# Substitutions in a minibinder against rice Expansin-A17

The target is the expansin-like EG45 domain of Expansin-A17 from Oryza sativa subsp. japonica.

Target sequence: GGACGYVSNDIVSLYSTKTAALSTPLFADGNGCGQCYELRCVKSPWCNPGSPSVVITGTNLCPPNWYLPNDDGGWCNPPRHHFDMAPPSFLKLAQRVAGIVPVQYRRVPCQRTGG

Starting binder sequence: DEDDVEDDDQRPGLSEPVRKAIRRARAQLRDLRDAPASDLRFVLEQFEEMIAQMSEAFGAPMPEEIRERFRRRLERMAARAEAAEQ

The two are predicted to dock like this:
Amino acid sequence: GGACGYVSNDIVSLYSTKTAALSTPLFADGNGCGQCYELRCVKSPWCNPGSPSVVITGTNLCPPNWYLPNDDGGWCNPPRHHFDMAPPSFLKLAQRVAGIVPVQYRRVPCQRTGG
Amino acid sequence: DEDDVEDDDQRPGLSEPVRKAIRRARAQLRDLRDAPASDLRFVLEQFEEMIAQMSEAFGAPMPEEIRERFRRRLERMAARAEAAEQ
């Protein structure tokens, strides 16, 4: 389904704001759940200086909005690889006014803090 | 065959809501032209939902004849992508 069974959206206000919903190619029928990705803003005037990266965890499907164009609101329509990031994580990459930016991404080991 | 949906929104007798839905569907197919077979199969699995969302958003059902032309076009796109990936 759309949810991966994590409670991350319930307690986002504390420290766990490093999440994203994954578009269809990344969600991969549930296989993207719990995977961690390093993202970096590229090729936009709105990227924050120094092109910092952020690591996020895929937590749910970003569903298509079929009636909207893929480049004007239907950002999660296939075949787009899109991360619908929690706002605090987006702001680490880019200015809010951008709304959406191109990213490079790679799968990375998830970081665990001690117990 | 690839062009069989390009003018569907210009057929006489269609309401403007239907024309808008056709244009949206055509644009979606253009965005999928180079998509991998797995994405095309997902869209085919969701085909009825996709058409329903467009029809509902624009206020009119897409005529069945036109809907079937879109489905067939997608099926050909998926078959072509599968062949290229083999």
């Amino acid at each position: 389904g759309g949810a991966c069974g994590y409670v991350s959206n319930d307690i986002v206000s504390l420290y766990s704001t490093k999440t994203a919903a994954l578009s269809t190619p990344l969600f991969a029928d549930g296989n993207g759940c719990g995977q961690c990705y390093e993202l970096r803003c590229v090729k936009s005037p709105w990227c924050n200086p120094g092109s910092p990266s952020v690591v996020i965890t895929g937590t749910n499907l970003c569903p298509p909005n079929w009636y909207l164009p893929n480049d004007d609101g239907g950002w999660c329509n296939p075949p787009r690889h899109h991360f619908d990031m929690a706002p605090p994580s987006f702001l680490k990459l880019a200015q809010r006014v951008a709304g959406i930016v191109p990213v490079q991404y790679r799968r990375v080991p998830c970081q665990r803090t001690g117990g | 065959d690839e062009d069989d949906v390009e003018d569907d929104d210009q057929r006489p007798g269609l309401s403007e809501p239907v024309r808008k839905a056709i244009r949206r569907a055509r644009a979606q197919l253009r965005d999928l032209r180079d998509a991998p077979a797995s994405d095309l199969r997902f869209v085919l699995e969701q085909f009825e939902e996709m058409i329903a969302q467009m029809s509902e958003a624009f206020g009119a059902p897409m005529p069945e004849e036109i809907r079937e032309r879109f489905r067939r076009r997608l099926e050909r796109m998926a078959a072509r992508a599968e062949a290229a990936e083999q």

All structures here are generated by a model, and all effects on binding are predicted from those structures, not measured.

## Design 1: R24I/V43M

Within the starting binder, which is the first reference, R24I/V43M greatly decreases predicted affinity. Binder R24, on helix 2, originally hydrogen bonds to target N70 and the backbone of W66 and L68, while binder V43, on helix 3, rests against target W66 and P78. The variant cannot be placed reliably on the target. Isoleucine cannot supply arginine's hydrogen bonds, but the longer methionine may also contribute.

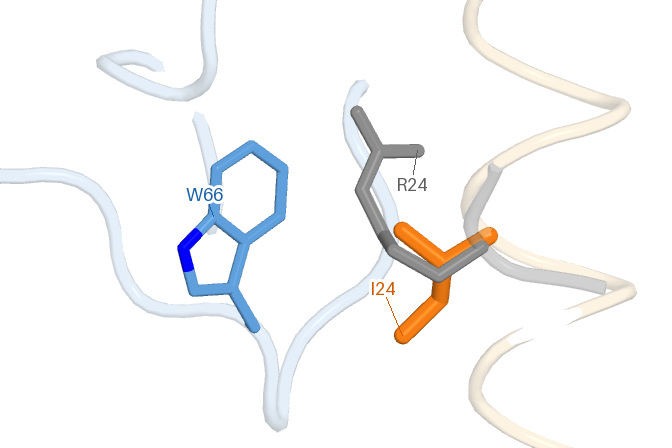
R24I near target W66, with the old binder laid onto the new pose, the old side chain in gray, the new one in orange and the target in blue. Throughout, dashed lines are the polar contacts of just the one model drawn; the description keeps to bonds found in a majority of the models.

## Design 2: K20R/Q28R/D31E

Once K20R/Q28R/D31E is in the sequence, expected affinity is much lower. In the reference, binder Q28 touches target W66 and hydrogen bonds to the P78 backbone, binder D31 hydrogen bonds to target N70, and binder K20 has no persistent contact. No dependable complex emerges, perhaps because longer side chains at 28 and 31 misalign these bonds from helix 2.

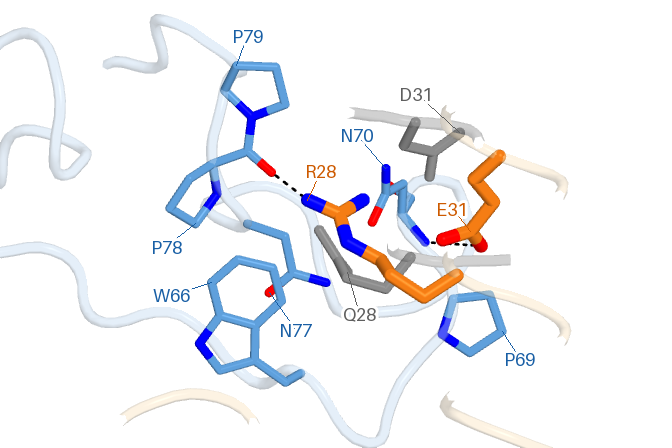
Q28R/D31E with target W66, P69, N70, N77, P78 and P79.

## Design 3: A35W/F42H/Q53V

Set against the reference, A35W/F42H/Q53V shows far inferior predicted binding. The binder's loop residue A35 originally meets target P79, its F42 covers target T24, W66 and P78, and its Q53 hydrogen bonds to the target W66 backbone. The new binding mode is uncertain, so added bulk at 35, added polarity at 42 and the missing amide at 53 all remain possible causes.

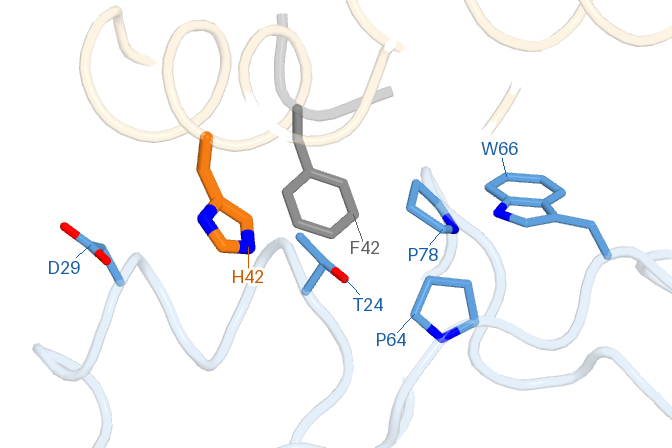
F42H with target T24, D29, P64, W66 and P78.

## Design 4: R24F/A57R/E65D

The R24F/A57R/E65D change greatly increases the binder's predicted affinity. Binder F24 gives up arginine's hydrogen bonds and lies against target P69, a ring well suited to aromatic packing. On helix 3, binder R57 keeps alanine's contact with target Y67, adds a hydrogen bond to its backbone and also reaches P69. Binder D65, on helix 4, makes no lasting contact.

The unchanged binder Q28 leaves target W66 and P78 to touch P69 and hydrogen bond with the L68 backbone and N70. The gain plausibly reflects this reorganized hold on the target loop, although no substitution is isolated. This design becomes the reference.

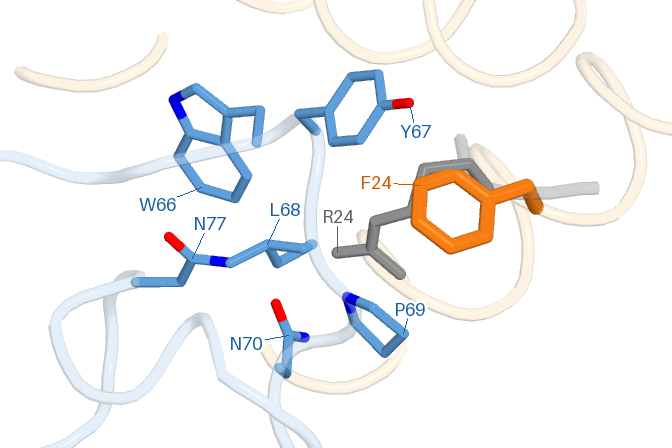
R24F with target W66, Y67, L68, P69, N70 and N77.

## Design 5: Q28S/F42L/R57Y

With Q28S/F42L/R57Y in place, computed affinity is much lower, and the model finds no convincing arrangement. Serine is probably too short to reproduce the bonds from binder Q28 to target L68 and N70, and tyrosine may miss the bond from binder R57 to target Y67. Binder F42, which in this reference sits against target T24, L61 and P64, is also replaced.

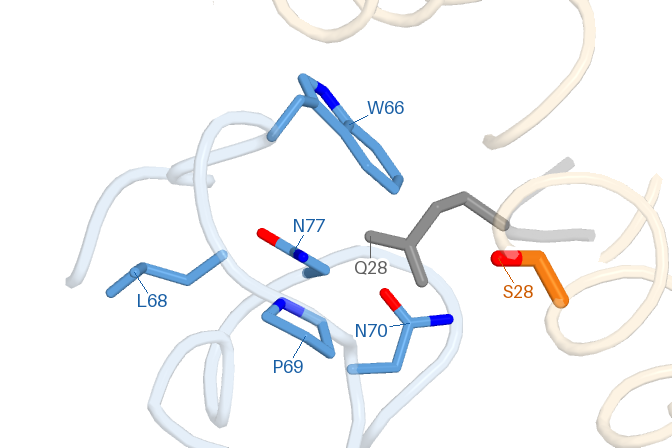
Q28S with target W66, L68, P69, N70 and N77.

## Design 6: A21L/F42L/R57K

Compared with the reference, A21L/F42L/R57K is predicted to bind far more weakly. Binder L42 retains target T24 but loses L61 and P64. Binder K57 retains the bond to the target Y67 backbone but loses P69, and binder L21 makes no consistent contact.

Elsewhere, binder L32 leaves target P78, and binder V43 and M54 leave target W66. New contacts with target P79 and Y67 apparently do not compensate, suggesting that conservative substitutions can together loosen packing across the site.

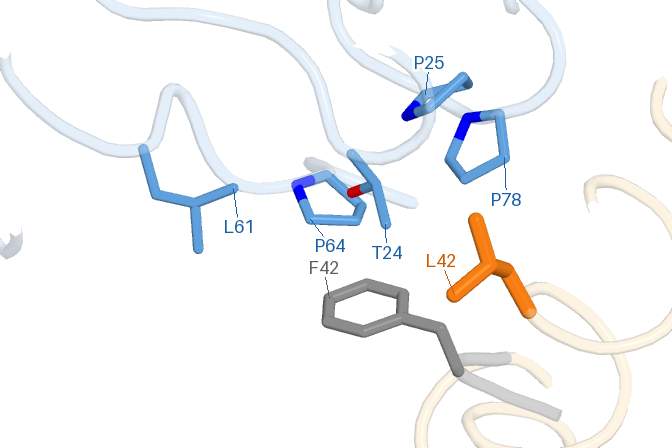
F42L with target T24, P25, L61, P64 and P78.

## Design 7: F24L/Q28T/Q53Y

Introducing F24L/Q28T/Q53Y sharply decreases modelled affinity. In the reference, binder F24 and Q28 both meet target P69, and the binder's glutamines at 28 and 53 hydrogen bond to the backbone of that target loop. Removing the aromatic ring and the amides together may release the loop, but the variant's placement is too uncertain to confirm this.

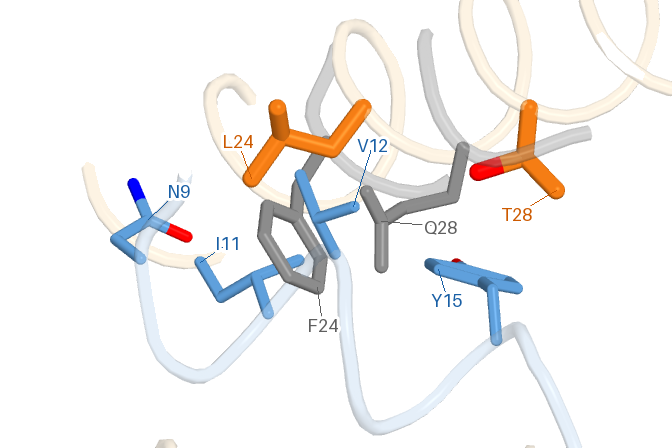
Q28T/F24L with target N9, I11, V12 and Y15, the old binder superimposed on the new pose.

## Design 8: F42L/Q46M/R57F

Once the binder carries F42L/Q46M/R57F, expected affinity is much lower, with no trustworthy pose. These substitutions all lie on helix 3, where binder Q46 hydrogen bonds to target W66 and binder R57 to the target Y67 backbone. Methionine and phenylalanine are poor replacements for those polar groups, and leucine at 42 may again reduce packing.

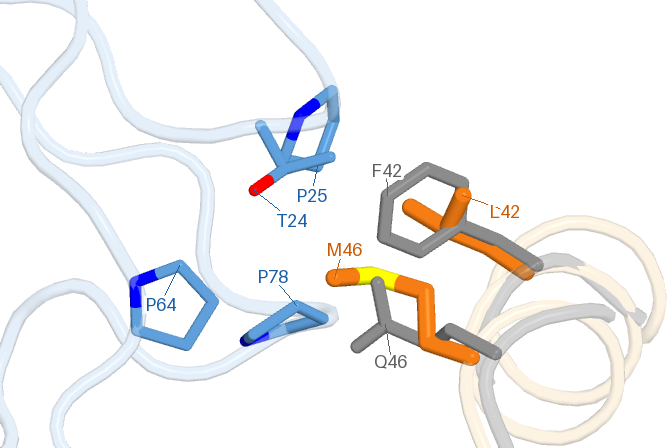
F42L/Q46M with target T24, P25, P64 and P78, the old binder laid onto the new pose.

## Design 9: D39N/Q53Y/R57I

Against the reference, predicted binding of D39N/Q53Y/R57I is far inferior. Binder D39 originally touches target P25, and asparagine keeps its size while removing its charge. The other substitutions replace the side chains bonded to the backbone of target W66 and Y67. That seems the likelier cost, although the complex is too poorly defined to tell.

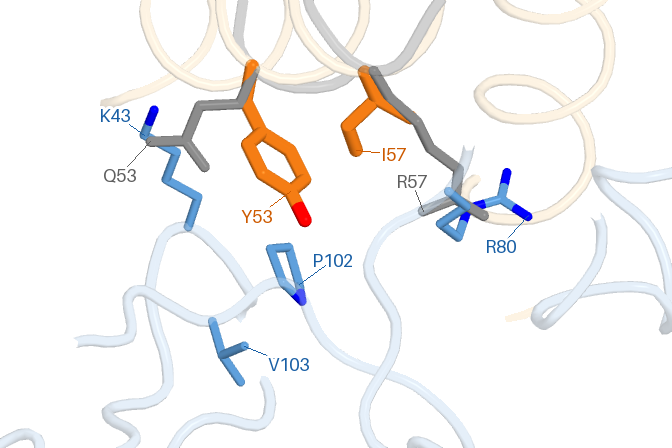
Q53Y/R57I with target K43, R80, P102 and V103, the old binder overlaid on the new pose.

## Design 10: Q28L/D39T

Within the binder, Q28L/D39T decreases predicted affinity. Binder L28 settles against target W66 in place of glutamine's bonds to L68 and N70, and binder T39 only grazes target T24, P25, A28 and P78. Binder F24 moves from target P69 to W66, and binder D31 loses its bond to target N70. A new bond from binder S38 to the target A28 backbone seems insufficient to offset these losses.

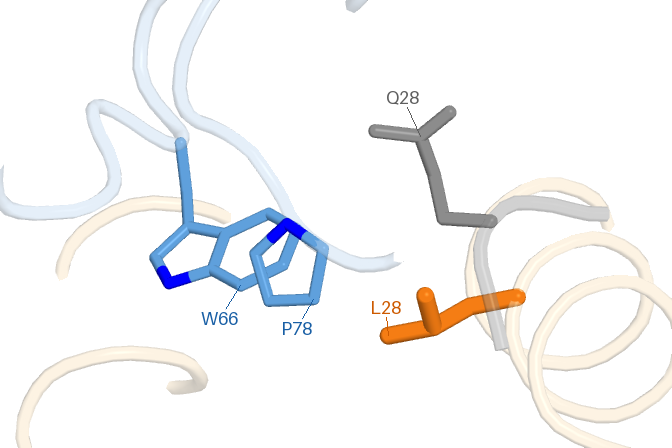
Q28L with target W66 and P78, the old binder laid onto the new pose.

## Design 11: M50D/Q53W/R57Y

With M50D/Q53W/R57Y in the sequence, computed affinity is much lower, and no reliable binding mode is found. Binder M50 and Q53 lie against target W66 in the reference. Aspartate would put a charge beside that largely nonpolar ring, while the bulky aromatics at 53 and 57 probably forfeit hydrogen bonds to the target backbone.

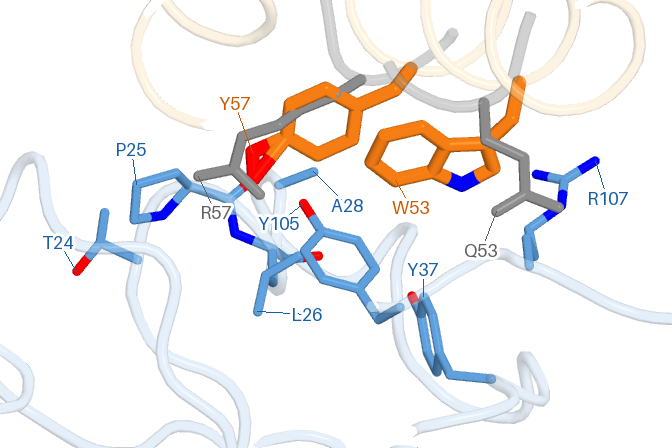
R57Y/Q53W with target T24, P25, L26, A28, Y37, Y105 and R107, the old binder superimposed on the new pose.

## Design 12: D8A/D39T/E45R

Set against the reference, D8A/D39T/E45R shows superior predicted binding. Binder E45 has no regular partner, whereas R45 forms a salt bridge from helix 3 to target D29. Binder position 39 exchanges target P25 for P78, binder D31 gains target P79, and position 8 on helix 1 remains without a stable contact.

Reversing a negative charge near a target aspartate is a plausible explanation, though its share cannot be separated. All three substitutions are carried forward in the new reference.

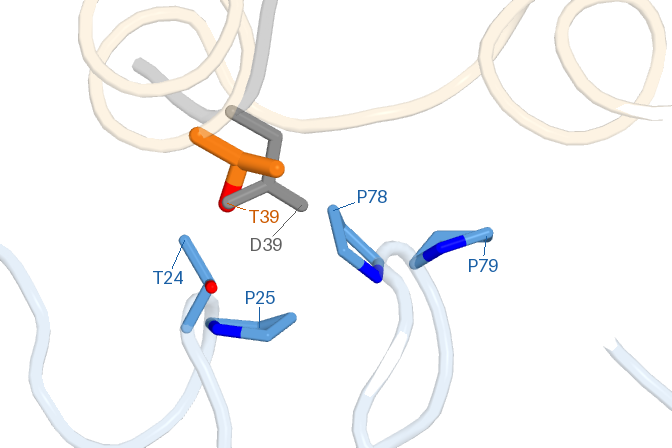
D39T with target T24, P25, P78 and P79.

## Design 13: L32E/V43I/Q46L

The L32E/V43I/Q46L change greatly decreases modelled affinity. In the reference, binder L32 covers target P78 and P79, while binder V43 and Q46 meet target W66. The variant docks differently, with binder E32 pairing with target K92 and T17, and binder I43 and L46 gathering around target T17. A charge facing the prolines may disfavor the original site, and the new salt bridge brings no net benefit.

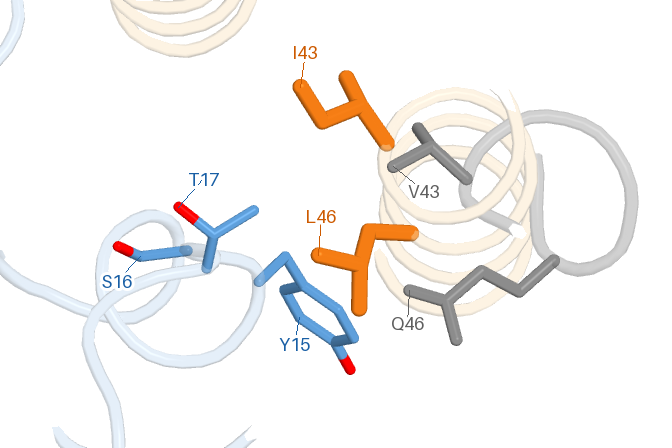
Q46L/V43I with target Y15, S16 and T17, the old binder overlaid on the new pose.

## Design 14: D31L/A35H/Q46F

Once D31L/A35H/Q46F is present, expected affinity is much lower. Binder L31 only brushes target N70, to which aspartate hydrogen bonds. Binder F46 meets target L61 instead of bonding to W66, and binder H35 rests on target P79. The binder shifts, taking its F24 and Q28 off target P69, which suggests that the replaced polar contacts help to position it.

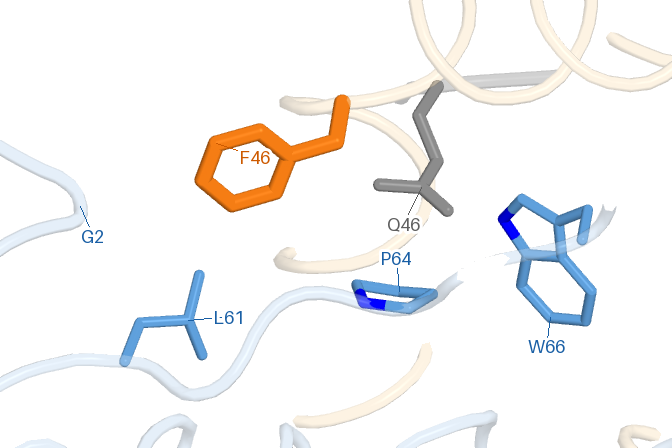
Q46F with target G2, L61, P64 and W66.

## Design 15: Q28L/T39M/M50I

Relative to the reference, Q28L/T39M/M50I is predicted to bind far more weakly, and its orientation is unresolved. Leucine again removes the amide that engages target L68 and N70. The drop exceeds that of design 10, possibly because the other substitutions disturb the packing of binder T39 against target P78 or binder M50 against target W66.

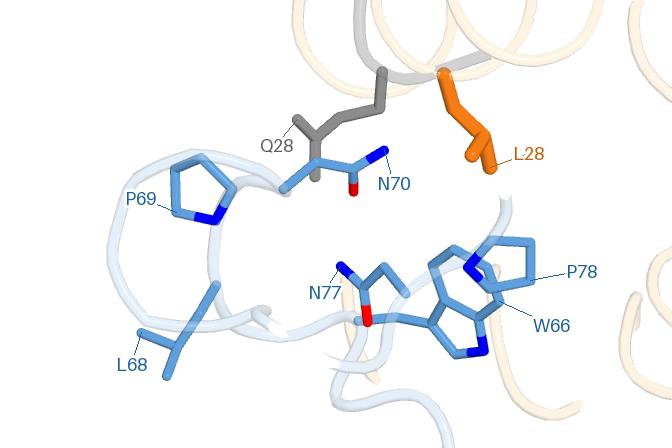
Q28L with target W66, L68, P69, N70, N77 and P78.

## Design 16: F24R/Q28K

Within the binder, F24R/Q28K slightly decreases predicted affinity. Binder R24 hydrogen bonds to the backbone of target W66, Y67 and L68. Binder K28 lies along target W66 and bonds to N70 and the P78 backbone, and binder R41 gains a salt bridge to target D29. These interactions may nearly compensate for binder positions 24, 28 and 57 all losing target P69. Design 12 remains the reference.

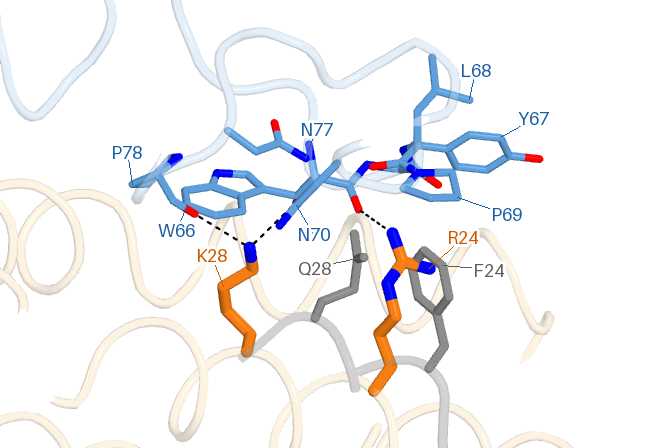
Q28K/F24R with target W66, Y67, L68, P69, N70, N77 and P78.

## Design 17: T39S/F42K/M50Y

With T39S/F42K/M50Y in place, computed affinity is much lower. Lysine puts a charge where binder F42 covers target T24, L61 and P64. Serine trims the binder side chain touching target P78, and tyrosine may crowd target W66. The model does not settle on a complex, so these explanations rest on the reference contacts alone.

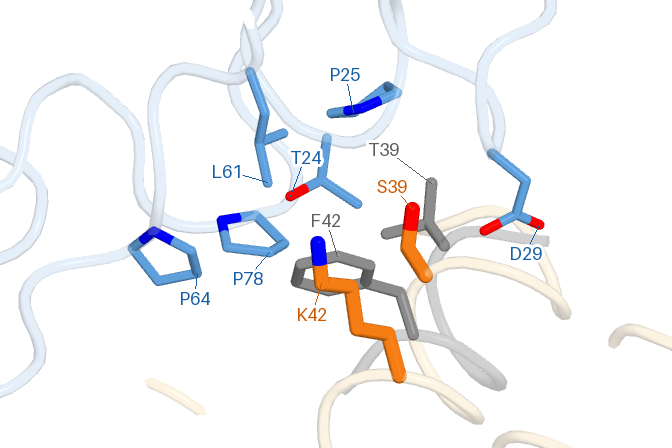
F42K/T39S with target T24, P25, D29, L61, P64 and P78.

## Design 18: Q28V/Q53I/R57I

Compared with the reference, Q28V/Q53I/R57I has far inferior predicted binding and no well-defined pose. Each replaced binder residue hydrogen bonds to the target backbone between W66 and N70. Valine and isoleucine side chains cannot do so, which suggests that hydrophobic contact alone does not satisfy this loop.

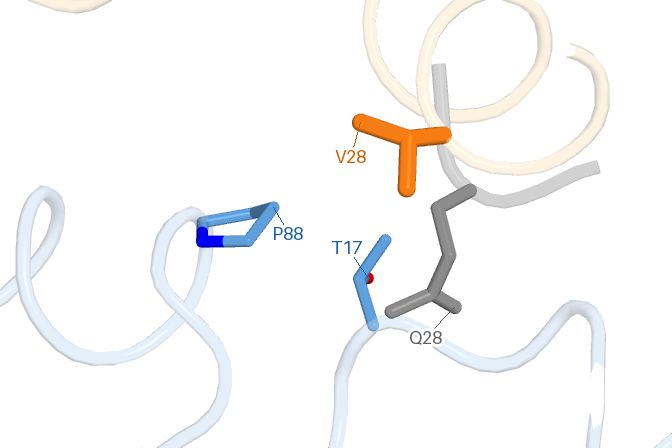
Q28V with target T17 and P88, the old binder laid onto the new pose.

## Design 19: A21L/F42I

The A21L/F42I change increases the binder's predicted affinity. Binder I42 keeps target T24 and touches D29 in place of L61 and P64, while binder L21, on helix 2, has no persistent contact. Binder T39 loses target P78, and target W66 loses its contact with binder V43 and its hydrogen bond with binder Q46.

These contacts do not readily explain the gain, and neither substitution is tested alone. Both are carried forward.

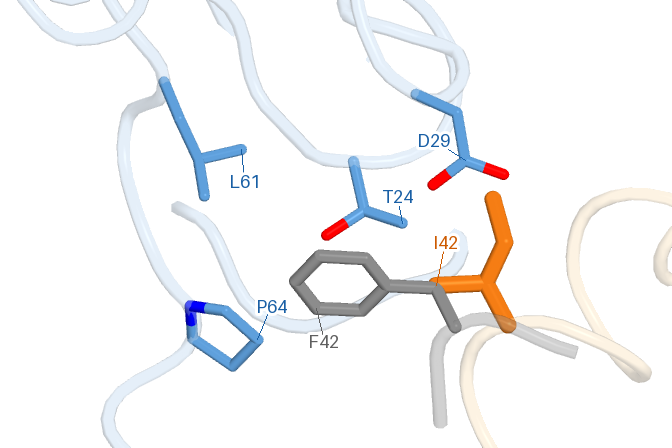
F42I with target T24, D29, L61 and P64.

## The combined substitutions: D8A/A21L/R24F/D39T/F42I/E45R/A57R/E65D

Design 19 ranks best overall and includes the substitutions of designs 4 and 12. Its interface is modelled with confidence, and its predicted binding is far stronger than that of the starting binder.

Final binder sequence: DEDDVEDADQRPGLSEPVRKLIRFARAQLRDLRDAPASTLRIVLRQFEEMIAQMSERFGAPMPEDIRERFRRRLERMAARAEAAEQ

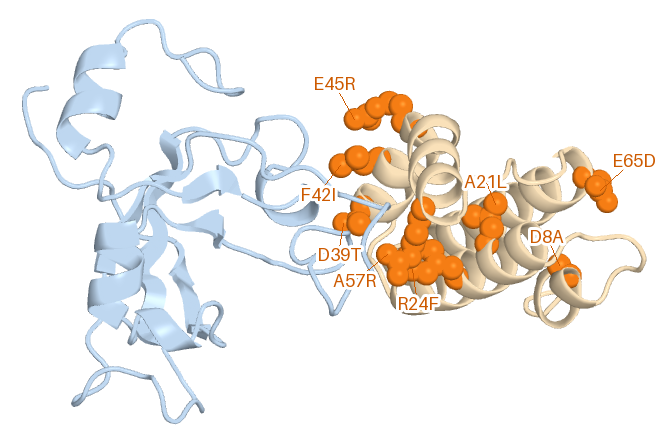
The whole final complex, with the target in pale blue, the binder in pale orange and the side chains that differ from the start as orange spheres.

## What this target wants from a binder

The predictions favor a binder that covers the rings of target W66, Y67 and P69 while hydrogen bonding to the same loop. On binder helix 2, this means an aromatic residue at 24 against target P69, glutamine at 28 for target L68 and N70, aspartate at 31 for target N70, and a nonpolar residue at 32 over target P78 and P79. Arginine at 24 together with lysine at 28 is a slightly less favored alternative.

On binder helix 3, the favored arrangement places methionines at 50 and 54 against target W66, with glutamine at 53 and arginine at 57 bonding to the backbone of target W66 and Y67. It also has valine at 43 on target P78, a positive charge at 45 facing target D29, and a hydrophobic residue at 42 beside target T24. Phenylalanine and isoleucine both serve at 42, whereas leucine, histidine and lysine appear there only in designs with much weaker predicted binding.

The predictions disfavor exchanging the polar side chains at binder positions 28, 31, 46, 53 and 57 for aliphatic or aromatic ones, and placing charges at 32, 42 or 50. Because every design changes several residues, these preferences are inferred from combinations and are less certain for any single position.